The surface this nanobody covered was a patchwork of helices and loops, with exposed aromatic rings set among acidic and basic side chains. It belonged to a uroporphyrinogen III synthase domain-containing protein from Nitrososphaerota. Every structure and binding effect described here was computed, and none was measured.

Target sequence: MGFKYESPNELMVVKLIEEINKGTIDVITFTSPPSAQGLFRIATNHSLEQSLERSLNAKVIVTVIGPSTRMILEENNVFVDVMPDIYKMGPMIKALSEFVKYGSYKDRL

Starting nanobody: EVQLVESGGGLVQTGDSLRLSCAASGSTFSEHQFAWFRQAPGKQRELVARVTSLGNTNYADFAKVRFTISRDTAKQTVYLQMSSLRPEDTAVYYCAVPINAFFYWGQGTQVTVSS

Computed backbone of the complex, before any changes:
């Protein structure tokens, strides 16, 4: 069987991974475990998992909504930079804004 | 609240090994990621190594071969094992924990490597 079906959503995710690897993405937010799992699954399917891990651990600000999503990142060897005290979208955006505003160590790398 | 206290620094010679310790108190140790940073005189603070709550590690390029980060939940302590030390490794070494949007820092421990 020589054909690999790739959905339009998968192709968009591959392009996102390529942009992350090129250094054009400053912040990535993960709001659910399935979306985080999907990113890494698609990266593996396209042999991009090692480069994605390196890029996400470099200057990209990795933001998650809560502990379940953080665990997916950690299982894939990615460090989380921002997680809110309250696991909702509003608090997550506020925490990210504070991280960006007050200068993370990643701004100085 | 999490409090961090680094120890184990000192004056050593080129080629020596040294183990830094970071005692963490207050919050639940097992839930946190930890990092070691260093700051040489006149330079910006730079990442040395990180460890996730699951024990996965990540290193700066200069540290990958010579340094090892580890954590011990029973002792609530994070370690930085440094080997083959060089004068360029002279710096104040800081333990750090990211909580919410901020890193919380210890006061640091001085490592001085003489020729």
């Amino acid at each position: 069987m020589g054909f690999k079906y790739e959905s339009p959503n998968e192709l968009m995710v591959v392009k996102l991974i390529e942009e992350i690897n090129k250094g054009t993405i400053d912040v990535i937010t993960f709001t659910s475990p399935p979306s985080a799992q999907g990113l890494f699954r698609i990266a593996t399917n396209h042999s991009l998992e090692q480069s994605l891990e390196r890029s996400l651990n470099a200057k990209v600000i990795v933001t998650v909504i809560g502990p379940s999503t953080r665990m997916i990142l950690e299982e894939n060897n990615v460090f989380v930079d921002v997680m809110p005290d309250i696991y909702k979208m509003g608090p997550m955006i506020k925490a990210l804004s504070e991280f960006v505003k007050y200068g993370s160590y990643k701004d100085r790398l | 609240e999490v409090q961090l206290v680094e120890s184990g620094g000192g004056l050593v010679q080129t080629g020596d090994s040294l183990r830094l310790s970071c005692a963490a108190s207050g919050s639940t140790f097992s839930e946190h990621q930890f990092a070691w940073f260093r700051q040489a005189p006149g330079k910006q603070r730079e990442l040395v190594a990180r460890v996730t709550s699951l024990g996965n590690t990540n290193y700066a390029d200069f540290a990958k071969v010579r340094f090892t980060i580890s954590r011990d939940t029973a002792k609530q302590t994070v370690y930085l094992q440094m080997s083959s030390l060089r004068p360029e490794d002279t710096a104040v070494y800081y333990c750090a924990v990211p909580i919410n949007a901020f890193f919380y820092w210890g006061q640091g421990t001085q490592v001085t490597v003489s020729s």

Residues are numbered sequentially along each chain, without an antibody numbering scheme. The binder's CDR2 lay over the target's E74 and F79, CDR3 reached D85 and F99, and the framework met Y105 and R108. Each design was built on the best so far, the incumbent, and compared with it.

The first mutation was P98L, in CDR3, where the proline had no steady contact with the target. It came out ahead in the prediction and became the incumbent. The leucine packed against the target's D81, and the binder's A101 traded the target's E98 for V82, although CDR2 lost backbone hydrogen bonds to E74. Leucine's branched shape may have fitted a space that proline left open.

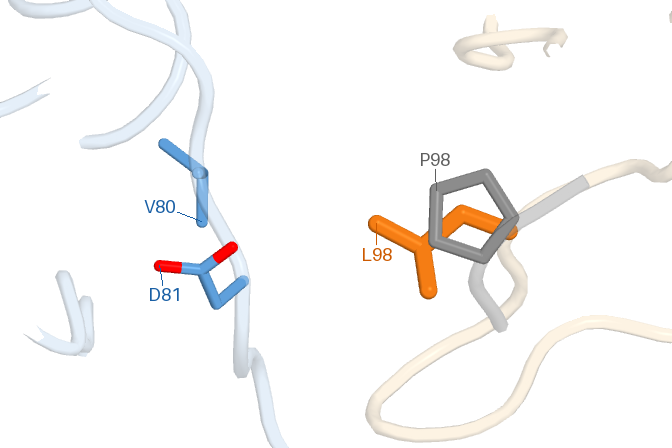
P98L beside the target's V80 and D81, with the old side chain gray, the new one orange and target residues blue. The close-ups each come from a single predicted structure, whose polar contacts are dashed; the discussion ignores those that don't recur across predictions.

F103Y added a hydroxyl to a CDR3 ring that rested on the target's Y105. The change was computed to be unfavorable. The tyrosine touched both S104 and Y105 on the target, but the binder's L98 lost D81, so the hydroxyl may have nudged the loop out of place.

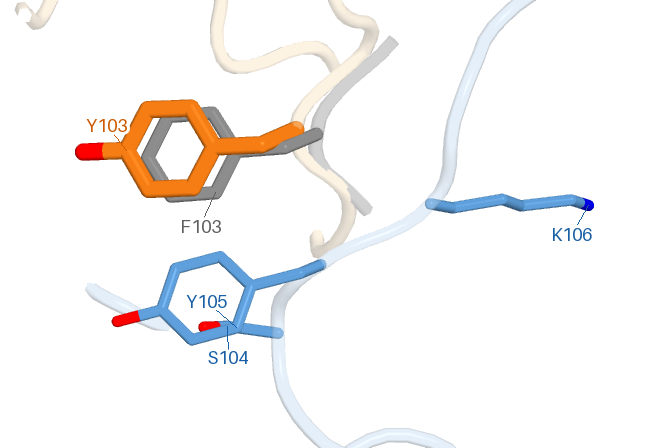
F103Y with the target's S104, Y105 and K106.

Next came R50Y, in CDR2. The arginine hydrogen-bonded to the backbone of the target's N57, lay against F79 and formed a salt bridge with D81, while sitting near the like-charged K106. This design fell far behind in the prediction, with no reliable pose. Tyrosine probably could not replace arginine's charge and flexible reach.

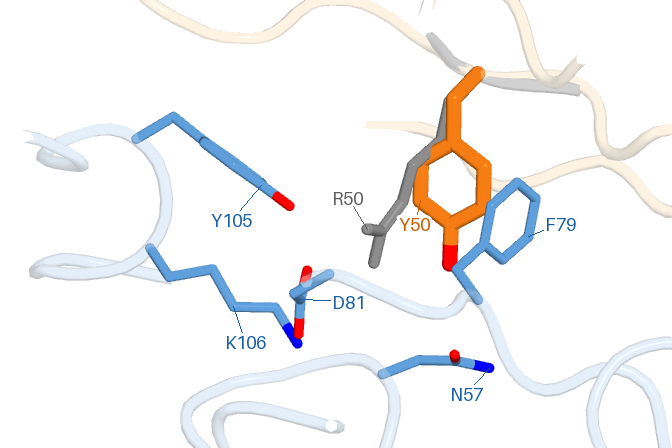
R50Y laid onto the incumbent's pose, near the target's N57, F79 and D81.

In CDR3, N100 made a backbone-to-backbone hydrogen bond with the target's M83 and packed against D85. N100E was computed to be strongly unfavorable. The glutamate still touched D85, but the M83 bond was gone, and repulsion between the neighboring acids was the likely cause.

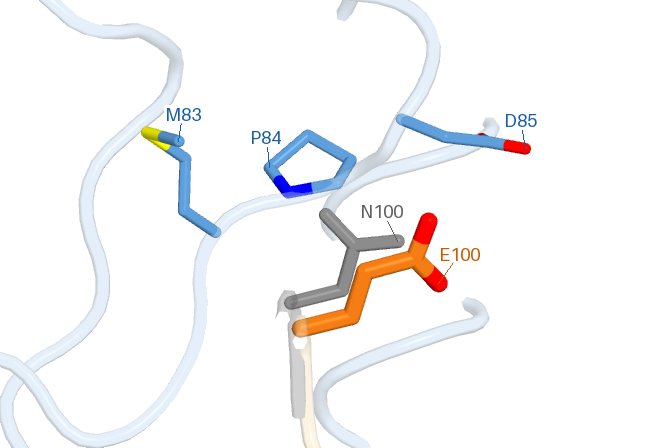
N100E beside the target's M83, P84 and D85.

N100D tried a shorter acid, close to asparagine in shape, against the same M83 and D85. It came out far behind in the prediction and could not be placed with confidence. Since the size barely changed, charge looked like the problem.

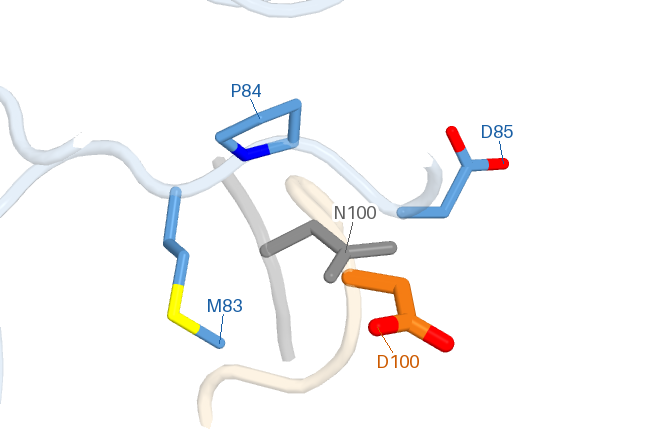
N100D laid onto the incumbent's pose, with the target's M83, P84 and D85.

One design paired N58S in CDR2 with F103R in CDR3, replacing residues that packed on the target's F79 and Y105, respectively. The pair was computed to be highly unfavorable, and no dependable pose emerged. Packing on either ring may have suffered, but the two effects could not be separated.

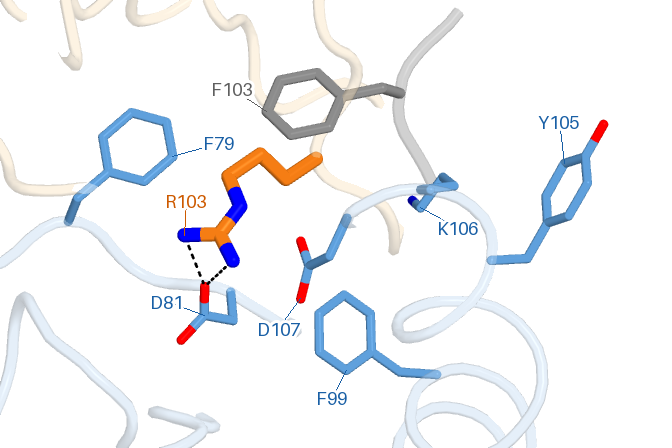
F103R with target residues including F99, Y105 and K106.

L98M and N100S arrived together, changing the leucine on the target's D81 and the asparagine on M83 and D85. The prediction put this design far behind. Methionine kept the D81 contact, while serine hydrogen-bonded to D85 and lacked the backbone bond to M83. This design alone could not show which mutation was responsible.

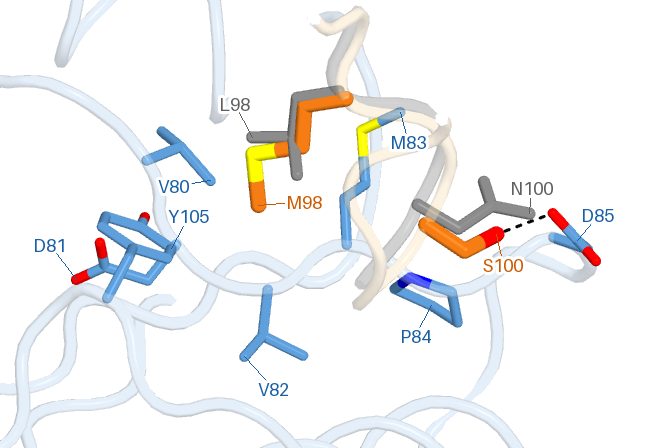
L98M and N100S along the target's V80 to D85, with Y105.

L98A cut the side chain touching the target's D81 down to a methyl group. It was computed to be very unfavorable, leaving the binder's position uncertain. Alanine was presumably too small to fill leucine's place.

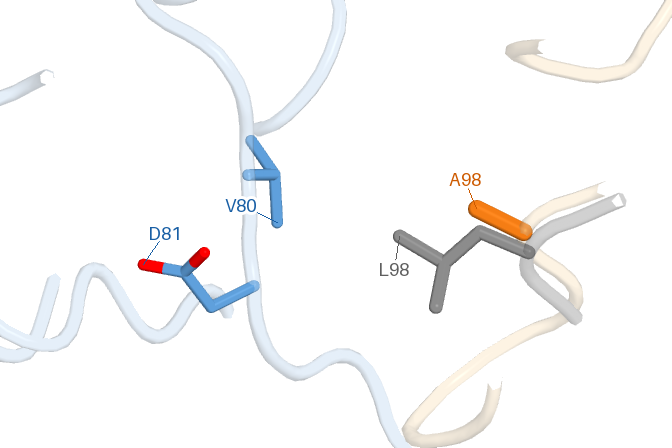
L98A near the target's V80 and D81.

N58D was combined with F103Y, again altering the residues on the target's F79 and Y105. This design came out behind in the prediction, though both contacts survived. F103Y had already trailed alone, so the result said little about the aspartate.

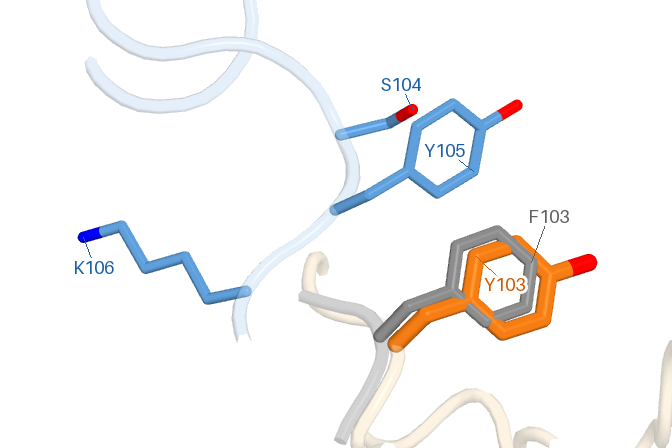
F103Y in the double mutant, beside the target's S104, Y105 and K106.

The CDR2 residue S53 hydrogen-bonded to the target's E74. With S53V, the design dropped far behind in the prediction. The backbones of the binder's V53 and L54 bonded to E74 instead, but valine has no hydroxyl, and a nonpolar group was probably a poor neighbor for the carboxylate.

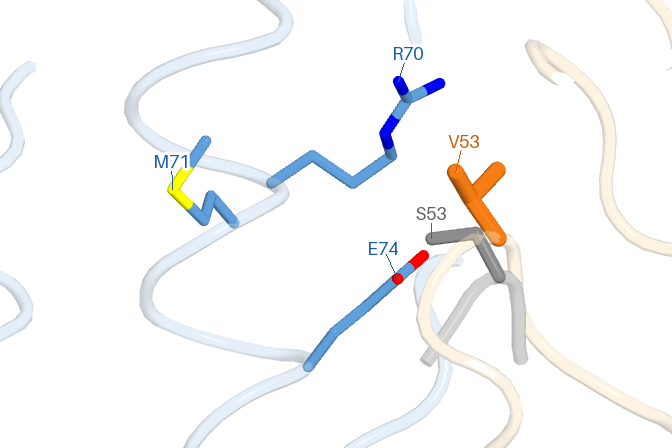
S53V with the target's R70, M71 and E74.

N100S was then tried alone, replacing the asparagine that met the target's M83 and D85. It was computed to be favorable and became the incumbent, joining P98L. Serine kept the backbone-to-backbone bond with M83 and added a side-chain bond to that same backbone, while the backbone of the binder's R45 bonded to the target's R108. A small, neutral hydrogen-bonding group seemed to suit this spot, which cast suspicion on L98M in the earlier pair.

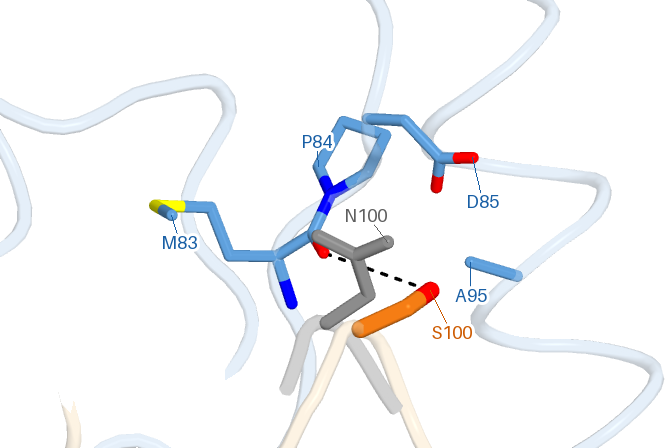
N100S with the target's M83, P84, D85 and A95.

E31D in CDR1 was paired with T57G in CDR2. The glutamate's backbone bonded to the target's R70, and the threonine only grazed F79. Together they came out ahead in the prediction, and both were carried into the new incumbent. The new residues made the same contacts, while the binder's R45 lost its bond to R108 and its N56 stopped packing on the target's N77. The contacts did not explain the gain, and neither mutation could be credited alone.

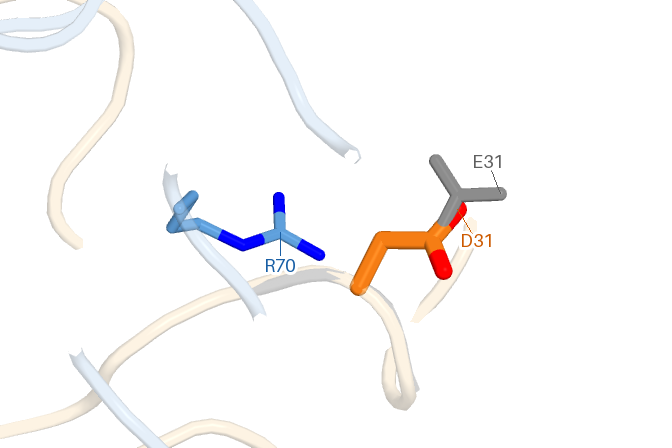
E31D beside the target's R70.

N56W put a large ring in CDR2, where asparagine hydrogen-bonded to the target's N77 and the backbone of E74. It was computed to be strongly unfavorable. Tryptophan packed on N77 but made neither bond, and the framework's Q44 and L47 lost the target's R108 and Y105. The bulk may have tilted the whole binder.

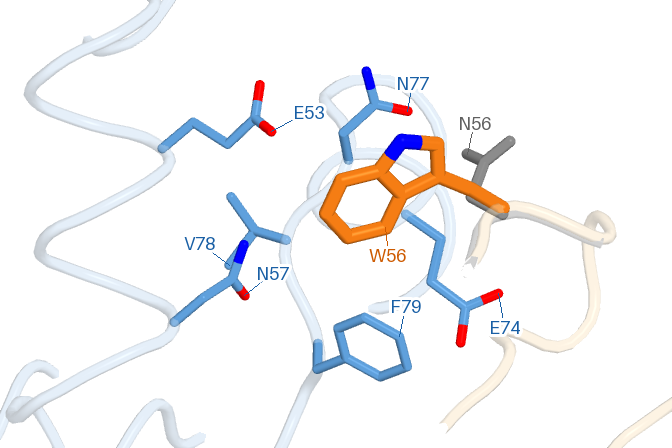
N56W among target residues including E74, N77 and F79.

L98M was tested alone, exchanging the leucine on the target's D81 for a longer, unbranched chain. The design landed far behind in the prediction. Methionine touched D81 and also Y105, but the framework's F37 and L47 lost Y105, and Q44 lost R108. Reaching that tyrosine may have displaced the framework from it.

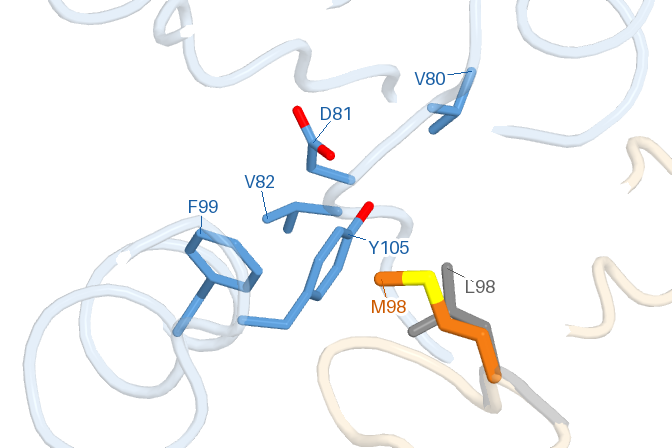
L98M with the target's V80, D81, V82, F99 and Y105.

R50W replaced an arginine that now hydrogen-bonded to the target's Y105 as well as the N57 backbone, still lying against F79 and near K106. It was computed to be highly unfavorable and yielded no trustworthy pose. The rigid indole probably could not bridge those partners.

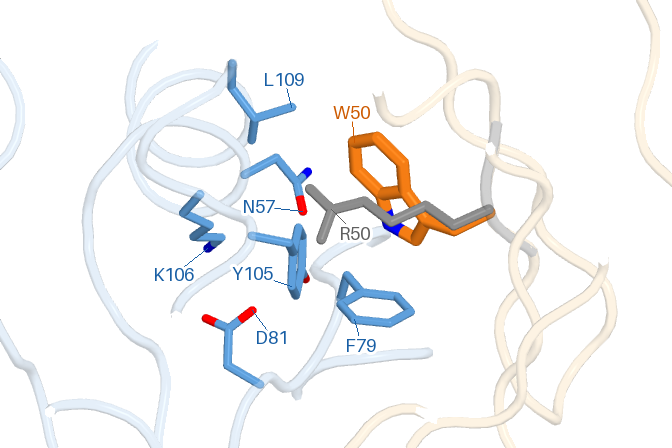
R50W near the target's N57, F79, D81, Y105 and K106.

N58F placed a ring where the CDR2 asparagine packed against the target's F79. In the prediction it came out far behind, without a settled pose. Aromatic rings often pair well, but there may have been no room for another here.

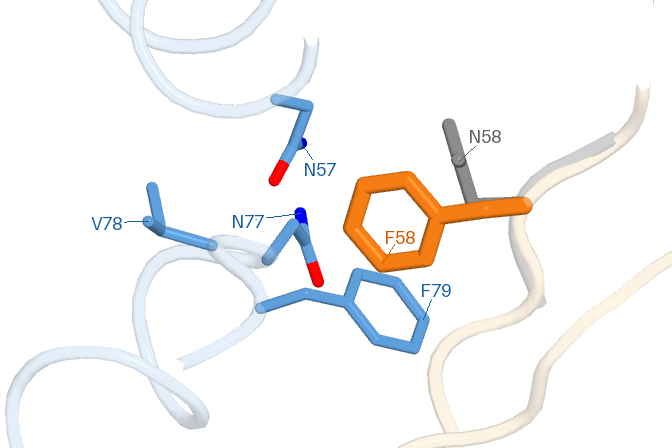
N58F laid onto the incumbent's pose, beside the target's N57, N77, V78 and F79.

R50F put a purely nonpolar ring in place of the arginine contacting the target's N57, F79 and Y105. This was computed to be very unfavorable, and the binder could not be positioned reliably. As with tyrosine and tryptophan, escaping the like charge of K106 apparently did not repay the loss of arginine's polar contacts.

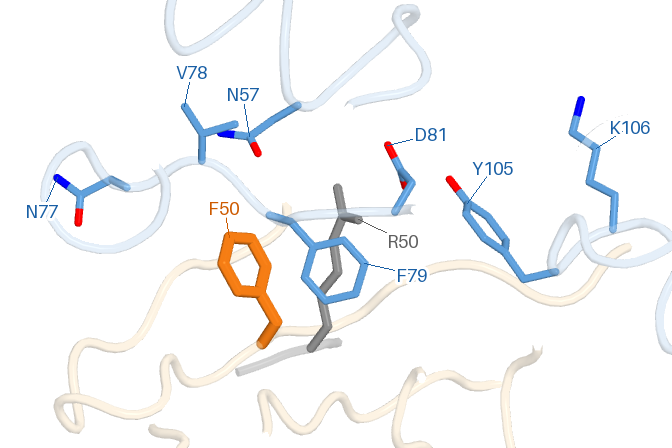
R50F with target residues including N57, F79, D81 and Y105.

The best design overall carried E31D, T57G, P98L and N100S. It came out far ahead of the starting nanobody in the prediction, with a confidently modelled interface.

Final nanobody: EVQLVESGGGLVQTGDSLRLSCAASGSTFSDHQFAWFRQAPGKQRELVARVTSLGNGNYADFAKVRFTISRDTAKQTVYLQMSSLRPEDTAVYYCAVLISAFFYWGQGTQVTVSS

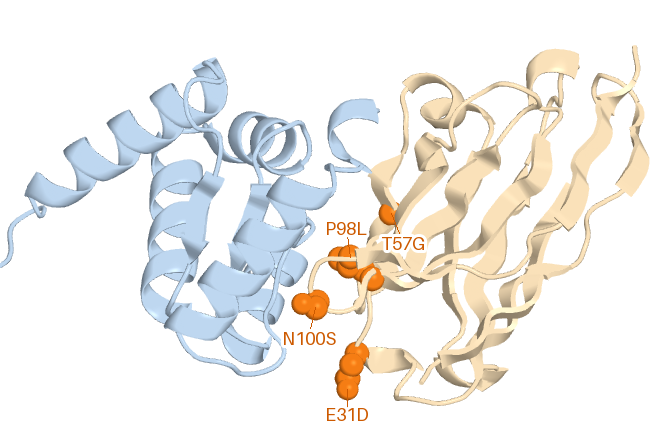
The final complex, with the target pale blue, the binder pale orange and side chains that differ from the start as orange spheres.

For this target, the predictions favored polar side chains in CDR2: arginine at binder position 50 to span the target's N57, F79 and Y105, and serine at 53 and asparagine at 56 to hydrogen-bond around E74 and N77. Asparagine remained the choice at 58, against F79. In CDR3 they favored leucine at 98 against D81, a small neutral serine at 100 for the M83 backbone, and phenylalanine at 103, which shared the target's Y105 with the framework's F37 and L47. Aspartate at 31 and glycine at 57 were supported only as a pair.

The computed results argued against aromatic rings at binder positions 50, 56 and 58, valine at 53, alanine or methionine at 98, and tyrosine at 103. They also argued against an acid at 100, next to the target's D85.